Biochemist: Which surface of the target, a bacterial MarR family transcriptional regulator, does this 68-residue minibinder cover?

The target sequence is: MTRPISKGFALNEYAVMQAVADNPGQTQRAISKHVGLSLGMTNLLLVRLARKGCIKMRQLDWKRTEYLLTLKGALEKSRKSFEYTLHTIRLFRQIMTNVQGVVKAEHDGGLREAFVVAWPETRQAVTGALAELDLPDLRVEFFETFGKLGSRPGVVFIATEQPAPKPAPGQRHVRLLDAADLKFKFPT

The starting binder is: MDFEELREKLKEIIEEFEKTKDKSSFKDALEALVEGWEKSEDGSEDEEPAKKKLLADLKFILKKVKKL

Predicted starting complex, target first:
């Protein structure tokens, strides 16, 4: 499964900080498994965080190292947490606004049955937006992939980063999300 | 108070701390922010998990400052 938000180097660093904050005393291997990174990349990020003064390393014995967030690390993690949360809320608001605007326009034009290609997370947002819009004579069927949608004729709303294939005969694609809106960058 | 206002207030508090290095003033300002936000009834149930997570982050910072 591909995550909707791309994991760059900064997000990986944030994930490691979160892992250290949540479970101090974890081994490097345990952190690696938790954050879904290679042991080498996890080591690189831990060393970088230590050099920045964001974590401390304490050797408990010849095999065990304890990792602890410093005050500087906790401040940096909190700042990043706010930025990530605000981006997520902004993305959710964009989804709600786009879905309601686009679907309302199509419904005003006569649409009564549609398909949605969406990941599980965006499916929940689309479902909520449709519920608020309250168009009881509009039927919507969800698919996780374009493969499962197949060649069904009709209007297809796209709420996924998957590259869309050419529409099948009788099929029309309408995007609910801009792919760029699904990416996140920390401000500098 | 919404998340954007909270972020701006937190940014100001951190910037003042970085400039002055005054731990007492930082602690007091951060405590006031946390207290105000906890008592706030703004936001929806959809935002409650994010609010809880960010409050935990701020309380973690307060714990570290109080140890210093």
């Amino acid at each position: 499964m591909t995550r909707p938000i791309s994991k760059g180097f900064a997000l990986n660093e944030y994930a490691v900080m979160q892992a250290v904050a949540d479970n101090p005393g974890q081994t490097q291997r345990a952190i690696s498994k938790h954050v879904g990174l290679s042991l080498g990349m996890t080591n690189l990020l831990l060393v970088r965080l230590a050099r920045k003064g964001c974590i401390k390393m304490r050797q408990l014995d010849w095999k065990r190292t304890e990792y602890l967030l410093t005050l500087k690390g906790a401040l940096e993690k909190s700042r990043k947490s706010f930025e990530y949360t605000l981006h997520t809320i902004r993305l959710f608001r964009q989804i709600m606004t786009n879905v309601q605007g686009v679907v309302k326009a199509e419904h005003d034009g006569g649409l009564r049955e549609a398909f949605v290609v969406a990941w599980p997370e965006t499916r929940q947002a689309v479902t909520g937006a449709l519920a608020e819009l309250d168009l009881p004579d509009l039927r919507v069927e969800f698919f996780e992939t374009f493969g499962k949608l197949g060649s069904r004729p009709g209007v297809v709303f796209i709420a996924t980063e998957q590259p869309a294939p050419k529409p099948a005969p009788g099929q029309r694609h309408v995007r609910l999300l801009d792919a760029a809106d699904l990416k996140f960058k920390f401000p500098t | 108070m919404d998340f954007e206002e909270l972020r701006e207030k937190l940014k100001e508090i951190i910037e003042e701390f970085e400039k002055t290095k005054d731990k007492s003033s930082f602690k007091d300002a951060l405590e006031a922010l946390v207290e105000g936000w906890e008592k706030s009834e703004d936001g929806s149930e959809d935002e409650e998990p994010a609010k809880k997570k960010l409050l935990a982050d701020l309380k973690f910072i307060l714990k570290k400052v109080k140890k210093l």

Structural biologist: A mostly helical face, where the target's Leu71, Ala74, Leu75, Phe82, Leu86 and Ile89 form a nonpolar strip flanked by charged residues. The binder meets it mainly with its first and third helices. All structures and outcomes here come from a structure prediction model, with no binding measured.

Biochemist: The first round is D2N, at a binder loop residue with no steady target contact. Is the target predicted to be held more firmly?

Structural biologist: No, about as firmly. Asn2 makes no lasting contact either, so the charge here probably matters little.

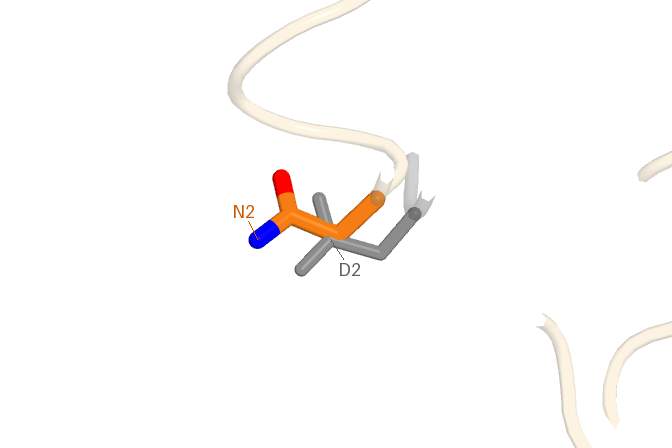
D2N, with no target residue near enough to draw; close-ups show old side chains in gray, new ones in orange and target residues in blue. Here and below, any dashes link polar atoms that lie close in one sampled model; the text follows the consensus of the predictions, so the two can differ.

Biochemist: Next come F3Y, E47A and K53Y together. The binder's Phe3 rests on the target's Leu86 and Ile89, while in helix three Glu47 grazes Ile89 and Arg93, and Lys53 grazes Tyr14 and Gln18. A better or worse binder?

Structural biologist: A far worse one in the prediction, with no reliable placement on the target. A hydroxyl at position 3 might suit its nonpolar neighbors poorly, but the three effects cannot be separated.

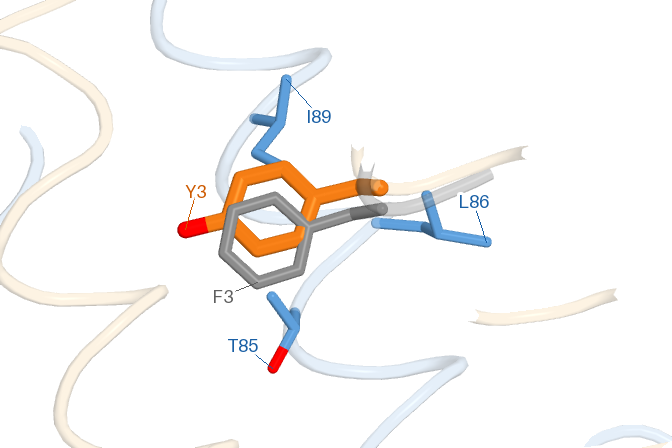
F3Y with the target's Thr85, Leu86 and Ile89.

Biochemist: Tell me what K21G, in a binder loop away from the interface, does to predicted affinity.

Structural biologist: It leaves it essentially unchanged. Gly21 also stays clear of the target, and the loop apparently tolerates the extra flexibility.

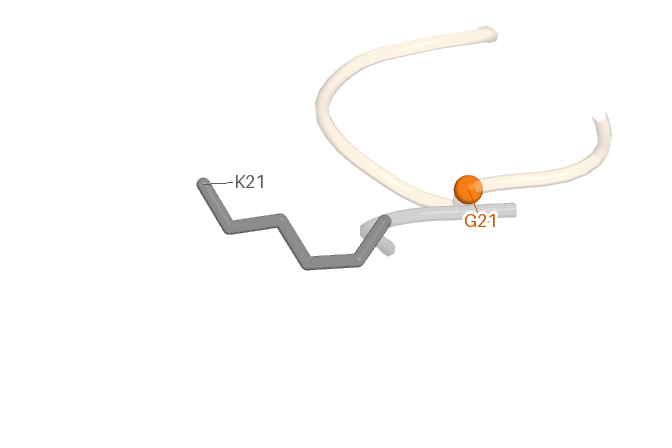
K21G, with no target residue close enough to show.

Biochemist: In helix three, the binder's Phe60 lies against the target's Ala74. Does F60M outperform the starting design?

Structural biologist: No, predicted binding is on par. Met60 touches the target's Ala21 instead, and the binder's Lys64 picks up Ala74, while its Phe17 and Phe26 lose Leu75. An aromatic ring seems dispensable here.

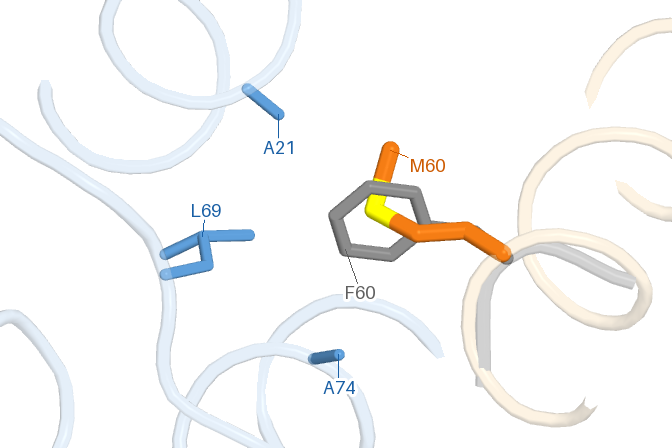
F60M with the target's Ala21, Leu69 and Ala74.

Biochemist: Its neighbor Ile61 packs against the target's Ala74 and Leu75. Does I61Q make the binder stick better?

Structural biologist: No, predicted binding is far worse, and the model cannot settle on a complex. A polar amide probably pays to shed water here without finding hydrogen-bond partners in return.

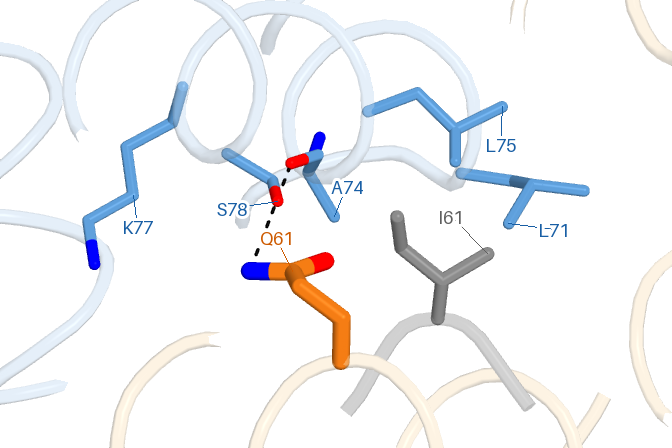
I61Q with the target's Leu71, Ala74, Leu75, Lys77 and Ser78.

Biochemist: Does I61V, at that same contact with Ala74 and Leu75, reduce binding?

Structural biologist: No, predicted binding holds. Valine keeps both contacts despite being one carbon smaller. Taken with glutamine, that suggests nonpolar character matters more than exact size.

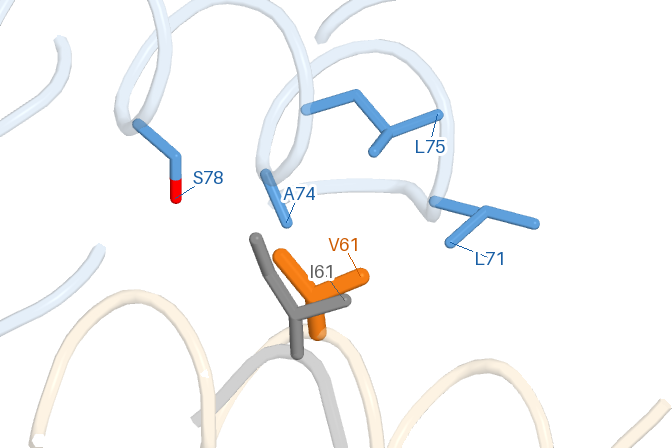
I61V with the target's Leu71, Ala74, Leu75 and Ser78.

Biochemist: Further along helix three, Lys64 hydrogen-bonds to the backbone of the target's Leu69 and leans on Thr70. Does K64I give a firmer hold?

Structural biologist: No, a much weaker one is predicted, without a dependable pose. Isoleucine's side chain cannot donate a hydrogen bond, so losing that link to the backbone is a likely cause.

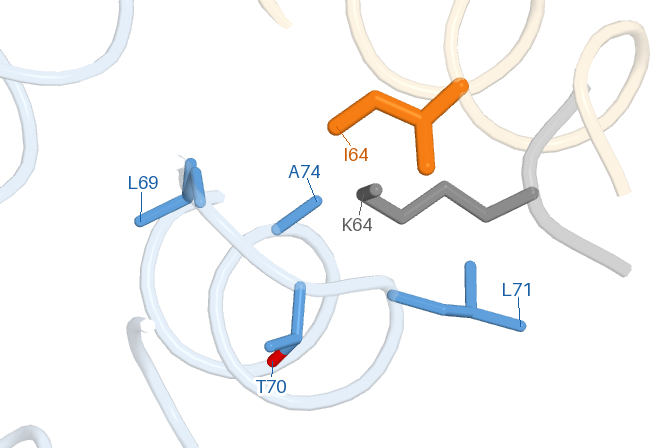
K64I with the target's Leu69, Thr70, Leu71 and Ala74.

Biochemist: This round combines E4V, F60L and K64N. Glu4, in the binder's first helix, touches the target's Leu86 and forms a salt bridge with Arg90; Phe60 meets Ala74, and Lys64 meets Leu69 and Thr70. Better or worse?

Structural biologist: Worse, by prediction, and the binding arrangement is uncertain. Valine cannot form the salt bridge, and asparagine may be too short for the backbone bond, but no single mutation can be blamed.

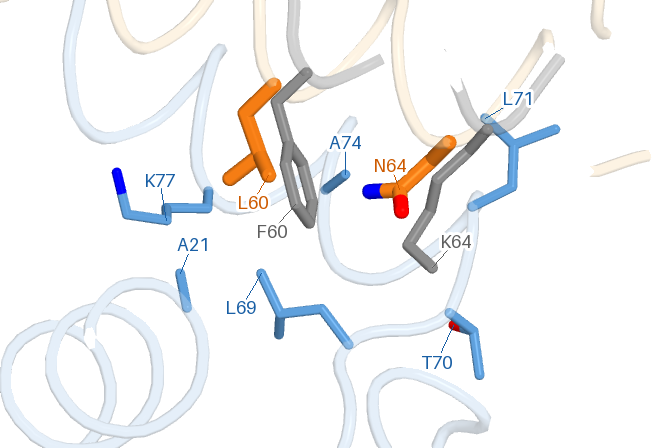
K64N and F60L with the target's Ala21, Leu69, Thr70, Leu71, Ala74 and Lys77.

Biochemist: What does E4D alone do to affinity, given Glu4's contacts with Leu86 and Arg90?

Structural biologist: It lowers predicted affinity, and no convincing pose emerges. Aspartate keeps the charge but is one methylene shorter, so reaching Arg90 while lying on Leu86 may require glutamate's length. Aspartate also favors helices less.

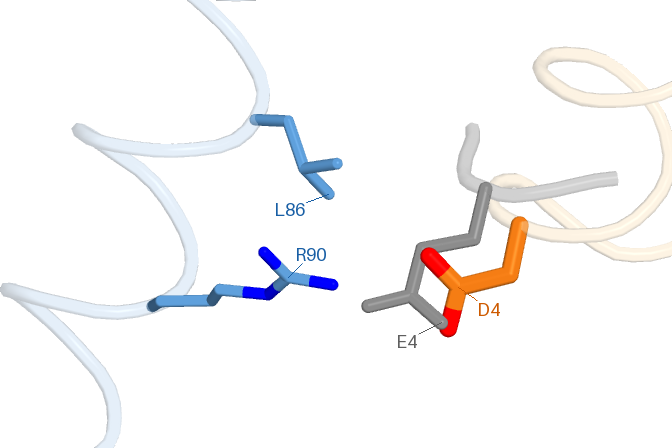
E4D with the target's Leu86 and Arg90.

Biochemist: Also in helix one, Leu10 contacts the target's Phe82. Does L10F outperform the best design so far, still the starting one?

Structural biologist: Yes, it is predicted to bind better, and it is carried forward. Phe10 keeps Phe82 and adds Ser78, although the binder's Phe3 loses Leu86. The larger ring plausibly fills the space between the proteins more fully.

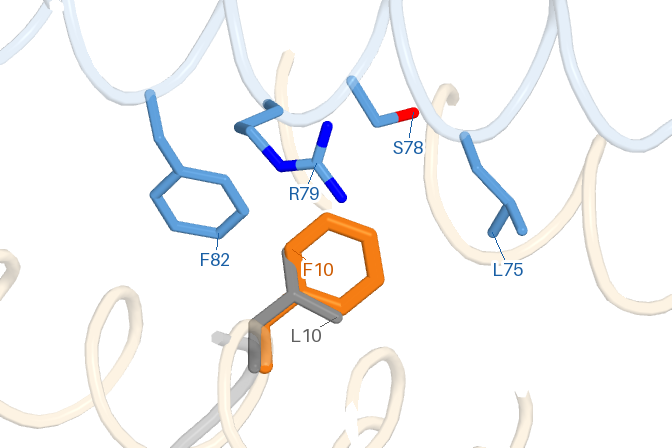
L10F with the target's Leu75, Ser78, Arg79 and Phe82.

Biochemist: On that design come F3W, F10N and F17L, all in helix one. Phe3 touches the target's Ile89, Phe10 its Ser78 and Phe82, and Phe17 its Leu71 and Leu75. Does the binder stick better?

Structural biologist: No, modelled binding is far worse, with no trustworthy complex. A small polar residue against Phe82 is a reasonable suspect, but the bulkier tryptophan or smaller leucine could also be responsible.

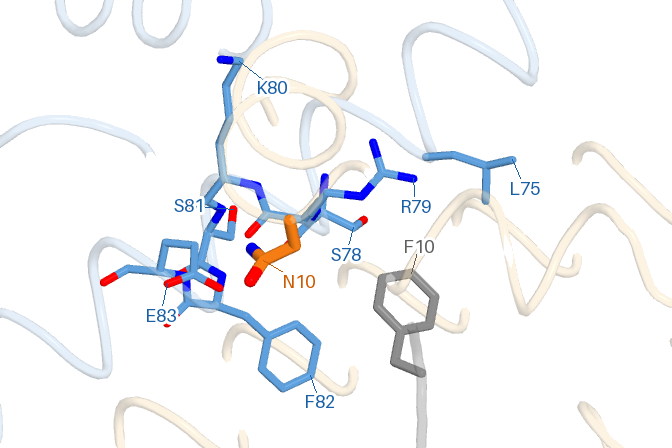
F10N, laid onto the earlier design's pose, with the target's Leu75 and Ser78 through Glu83.

Biochemist: In the best design so far, Phe60 touches the target's Leu69 and Ala74. Does F60L by itself reduce binding?

Structural biologist: No, it holds in the prediction. Leu60 retains Ala74, and the binder's Lys64 gains Leu71. Position 60 seems to accept various nonpolar residues. That points toward E4V or K64N in the earlier combination, though that design lacked Phe10.

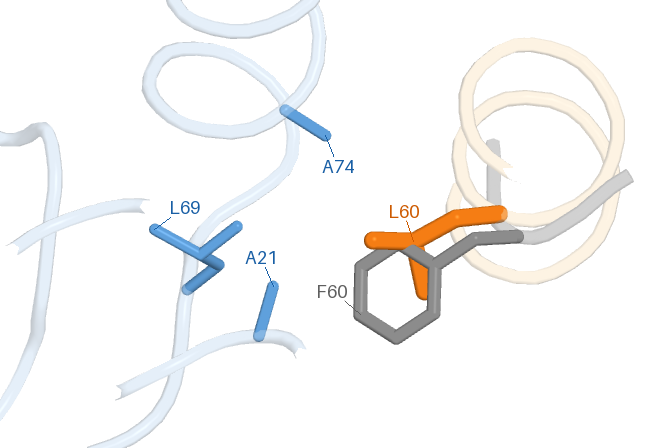
F60L with the target's Ala21, Leu69 and Ala74.

Biochemist: Asp46, early in the binder's third helix, has no stable contact with the target. Does D46E tighten the hold?

Structural biologist: Yes, the predicted hold is firmer, and the mutation is kept. Glu46 has no steady contact either, so its own contacts don't explain the gain. Elsewhere, the binder's Phe3 regains Leu86 and its Ala50 meets Ile89. Glutamate may stabilize the helix and seat it better.

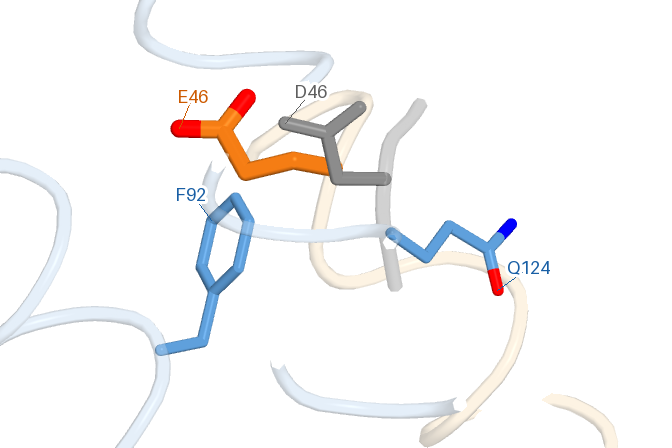
D46E with the target's Phe92 and Gln124.

Biochemist: Now I14S, K53F and D57Q together. The binder's Ile14 rests on Leu75, and its Lys53 only brushes Tyr14, Gln18, Ser81 and Thr85. Its Asp57 has a salt bridge to Lys77 and a hydrogen bond to Ser81. A better or worse binder?

Structural biologist: A better one, as predicted, and all three are carried forward. Phe53 packs against the target's Ser81, Pro187 and Thr188. Gln57 hydrogen-bonds to Lys77 and rests on Ser81, while Ser14 only skims Leu75 and Arg79.

Elsewhere, the binder's Phe10 and Phe17 take up Leu75 and its Glu47 reaches Phe186, while its Arg7 loses a salt bridge to Glu83. Engaging the target's C-terminal tail could explain the gain, but no mutation is isolated.

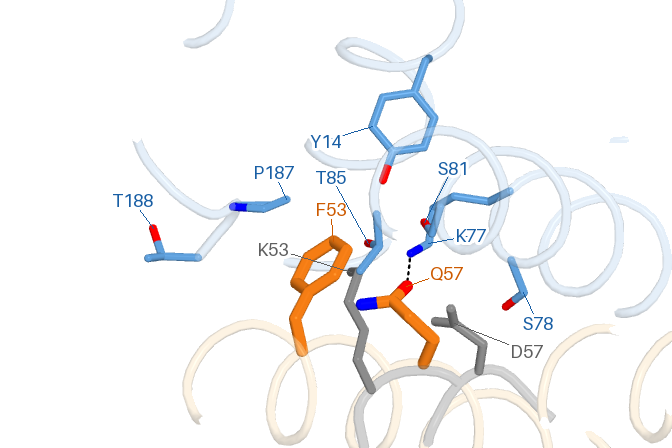
K53F and D57Q with the target's Tyr14, Lys77, Ser78, Ser81, Thr85, Pro187 and Thr188.

Biochemist: Ala50, in helix three, now sits against the target's Ile89 and Phe186. Tell me what A50G does to affinity.

Structural biologist: It lowers the computed affinity. Gly50 merely grazes Thr85, and the binder's Glu47 loses Phe186, although its Arg7 gains Phe82 and its Leu54 gains Ser81. Alanine's methyl probably fills a small nonpolar gap, and glycine may also loosen the helix.

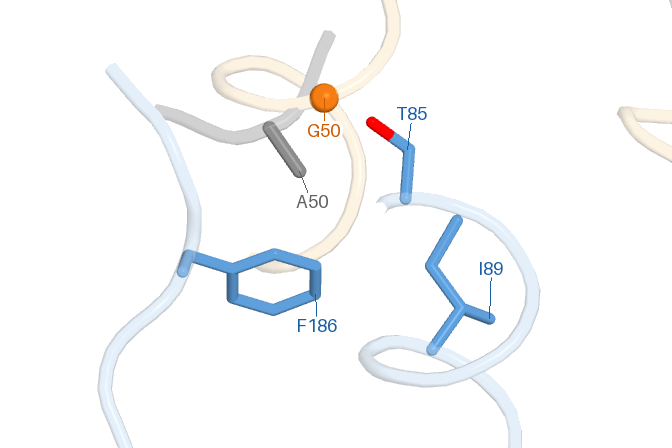
A50G with the target's Thr85, Ile89 and Phe186.

Biochemist: The binder's Gln57 hydrogen-bonds to Lys77 and lies on Ser81. Does Q57E outperform the best design so far?

Structural biologist: No, the two are predicted to be on par, so glutamine stays. Glu57 forms a salt bridge with Lys77, hydrogen-bonds to Ser78 and Ser81, and still packs on Ser81; the binder's Leu68 also gains Leu71. The cost of stripping water from a charge may cancel the added bonds.

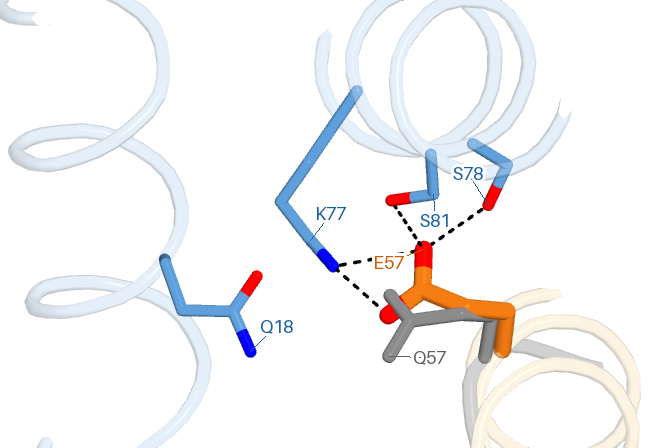
Q57E with the target's Gln18, Lys77, Ser78 and Ser81.

Biochemist: Which design is best overall?

Structural biologist: The one carrying L10F, I14S, D46E, K53F and D57Q. It is predicted to bind far better than the start, with a confidently modelled interface in which Glu46 now touches the target's Phe92 and Ala125.

Its sequence is: MDFEELREKFKEISEEFEKTKDKSSFKDALEALVEGWEKSEDGSEEEEPAKKFLLAQLKFILKKVKKL

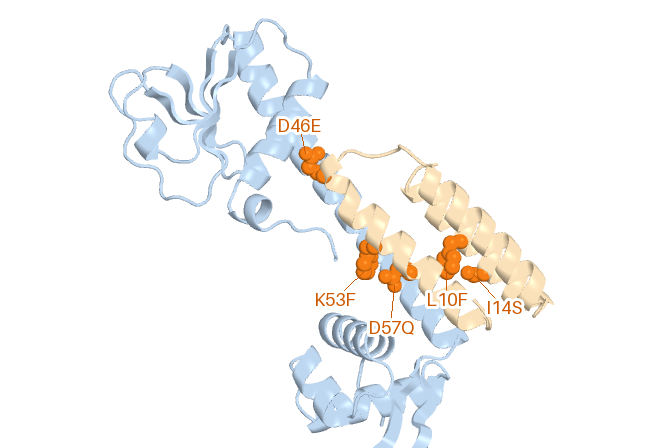
The whole final complex, with the target in pale blue, the binder in pale orange and side chains that differ from the start as orange spheres.

Biochemist: So what does this target want from a binder?

Structural biologist: The predictions favor nonpolar cover along its helical strip. That means phenylalanine at binder position 10 against Phe82, isoleucine or valine at 61 against Ala74 and Leu75, and alanine at 50 against Ile89 and Phe186. The binder's Phe3 and Phe17 cover the strip's ends and Phe53 meets the tail, though each was changed only in combination.

At the margins, they favor long polar side chains: glutamate at 4 for the target's Arg90, lysine at 64 for the Leu69 backbone, and glutamine or glutamate at 57 for Lys77. Glutamate is also preferred to aspartate at 46. Position 60 accepts phenylalanine, methionine or leucine, and loop positions 2 and 21 tolerate the changes tried.

The predictions argue against burying a polar group at 61, shortening the acid at 4, removing the hydrogen-bond donor at 64 or putting glycine at 50.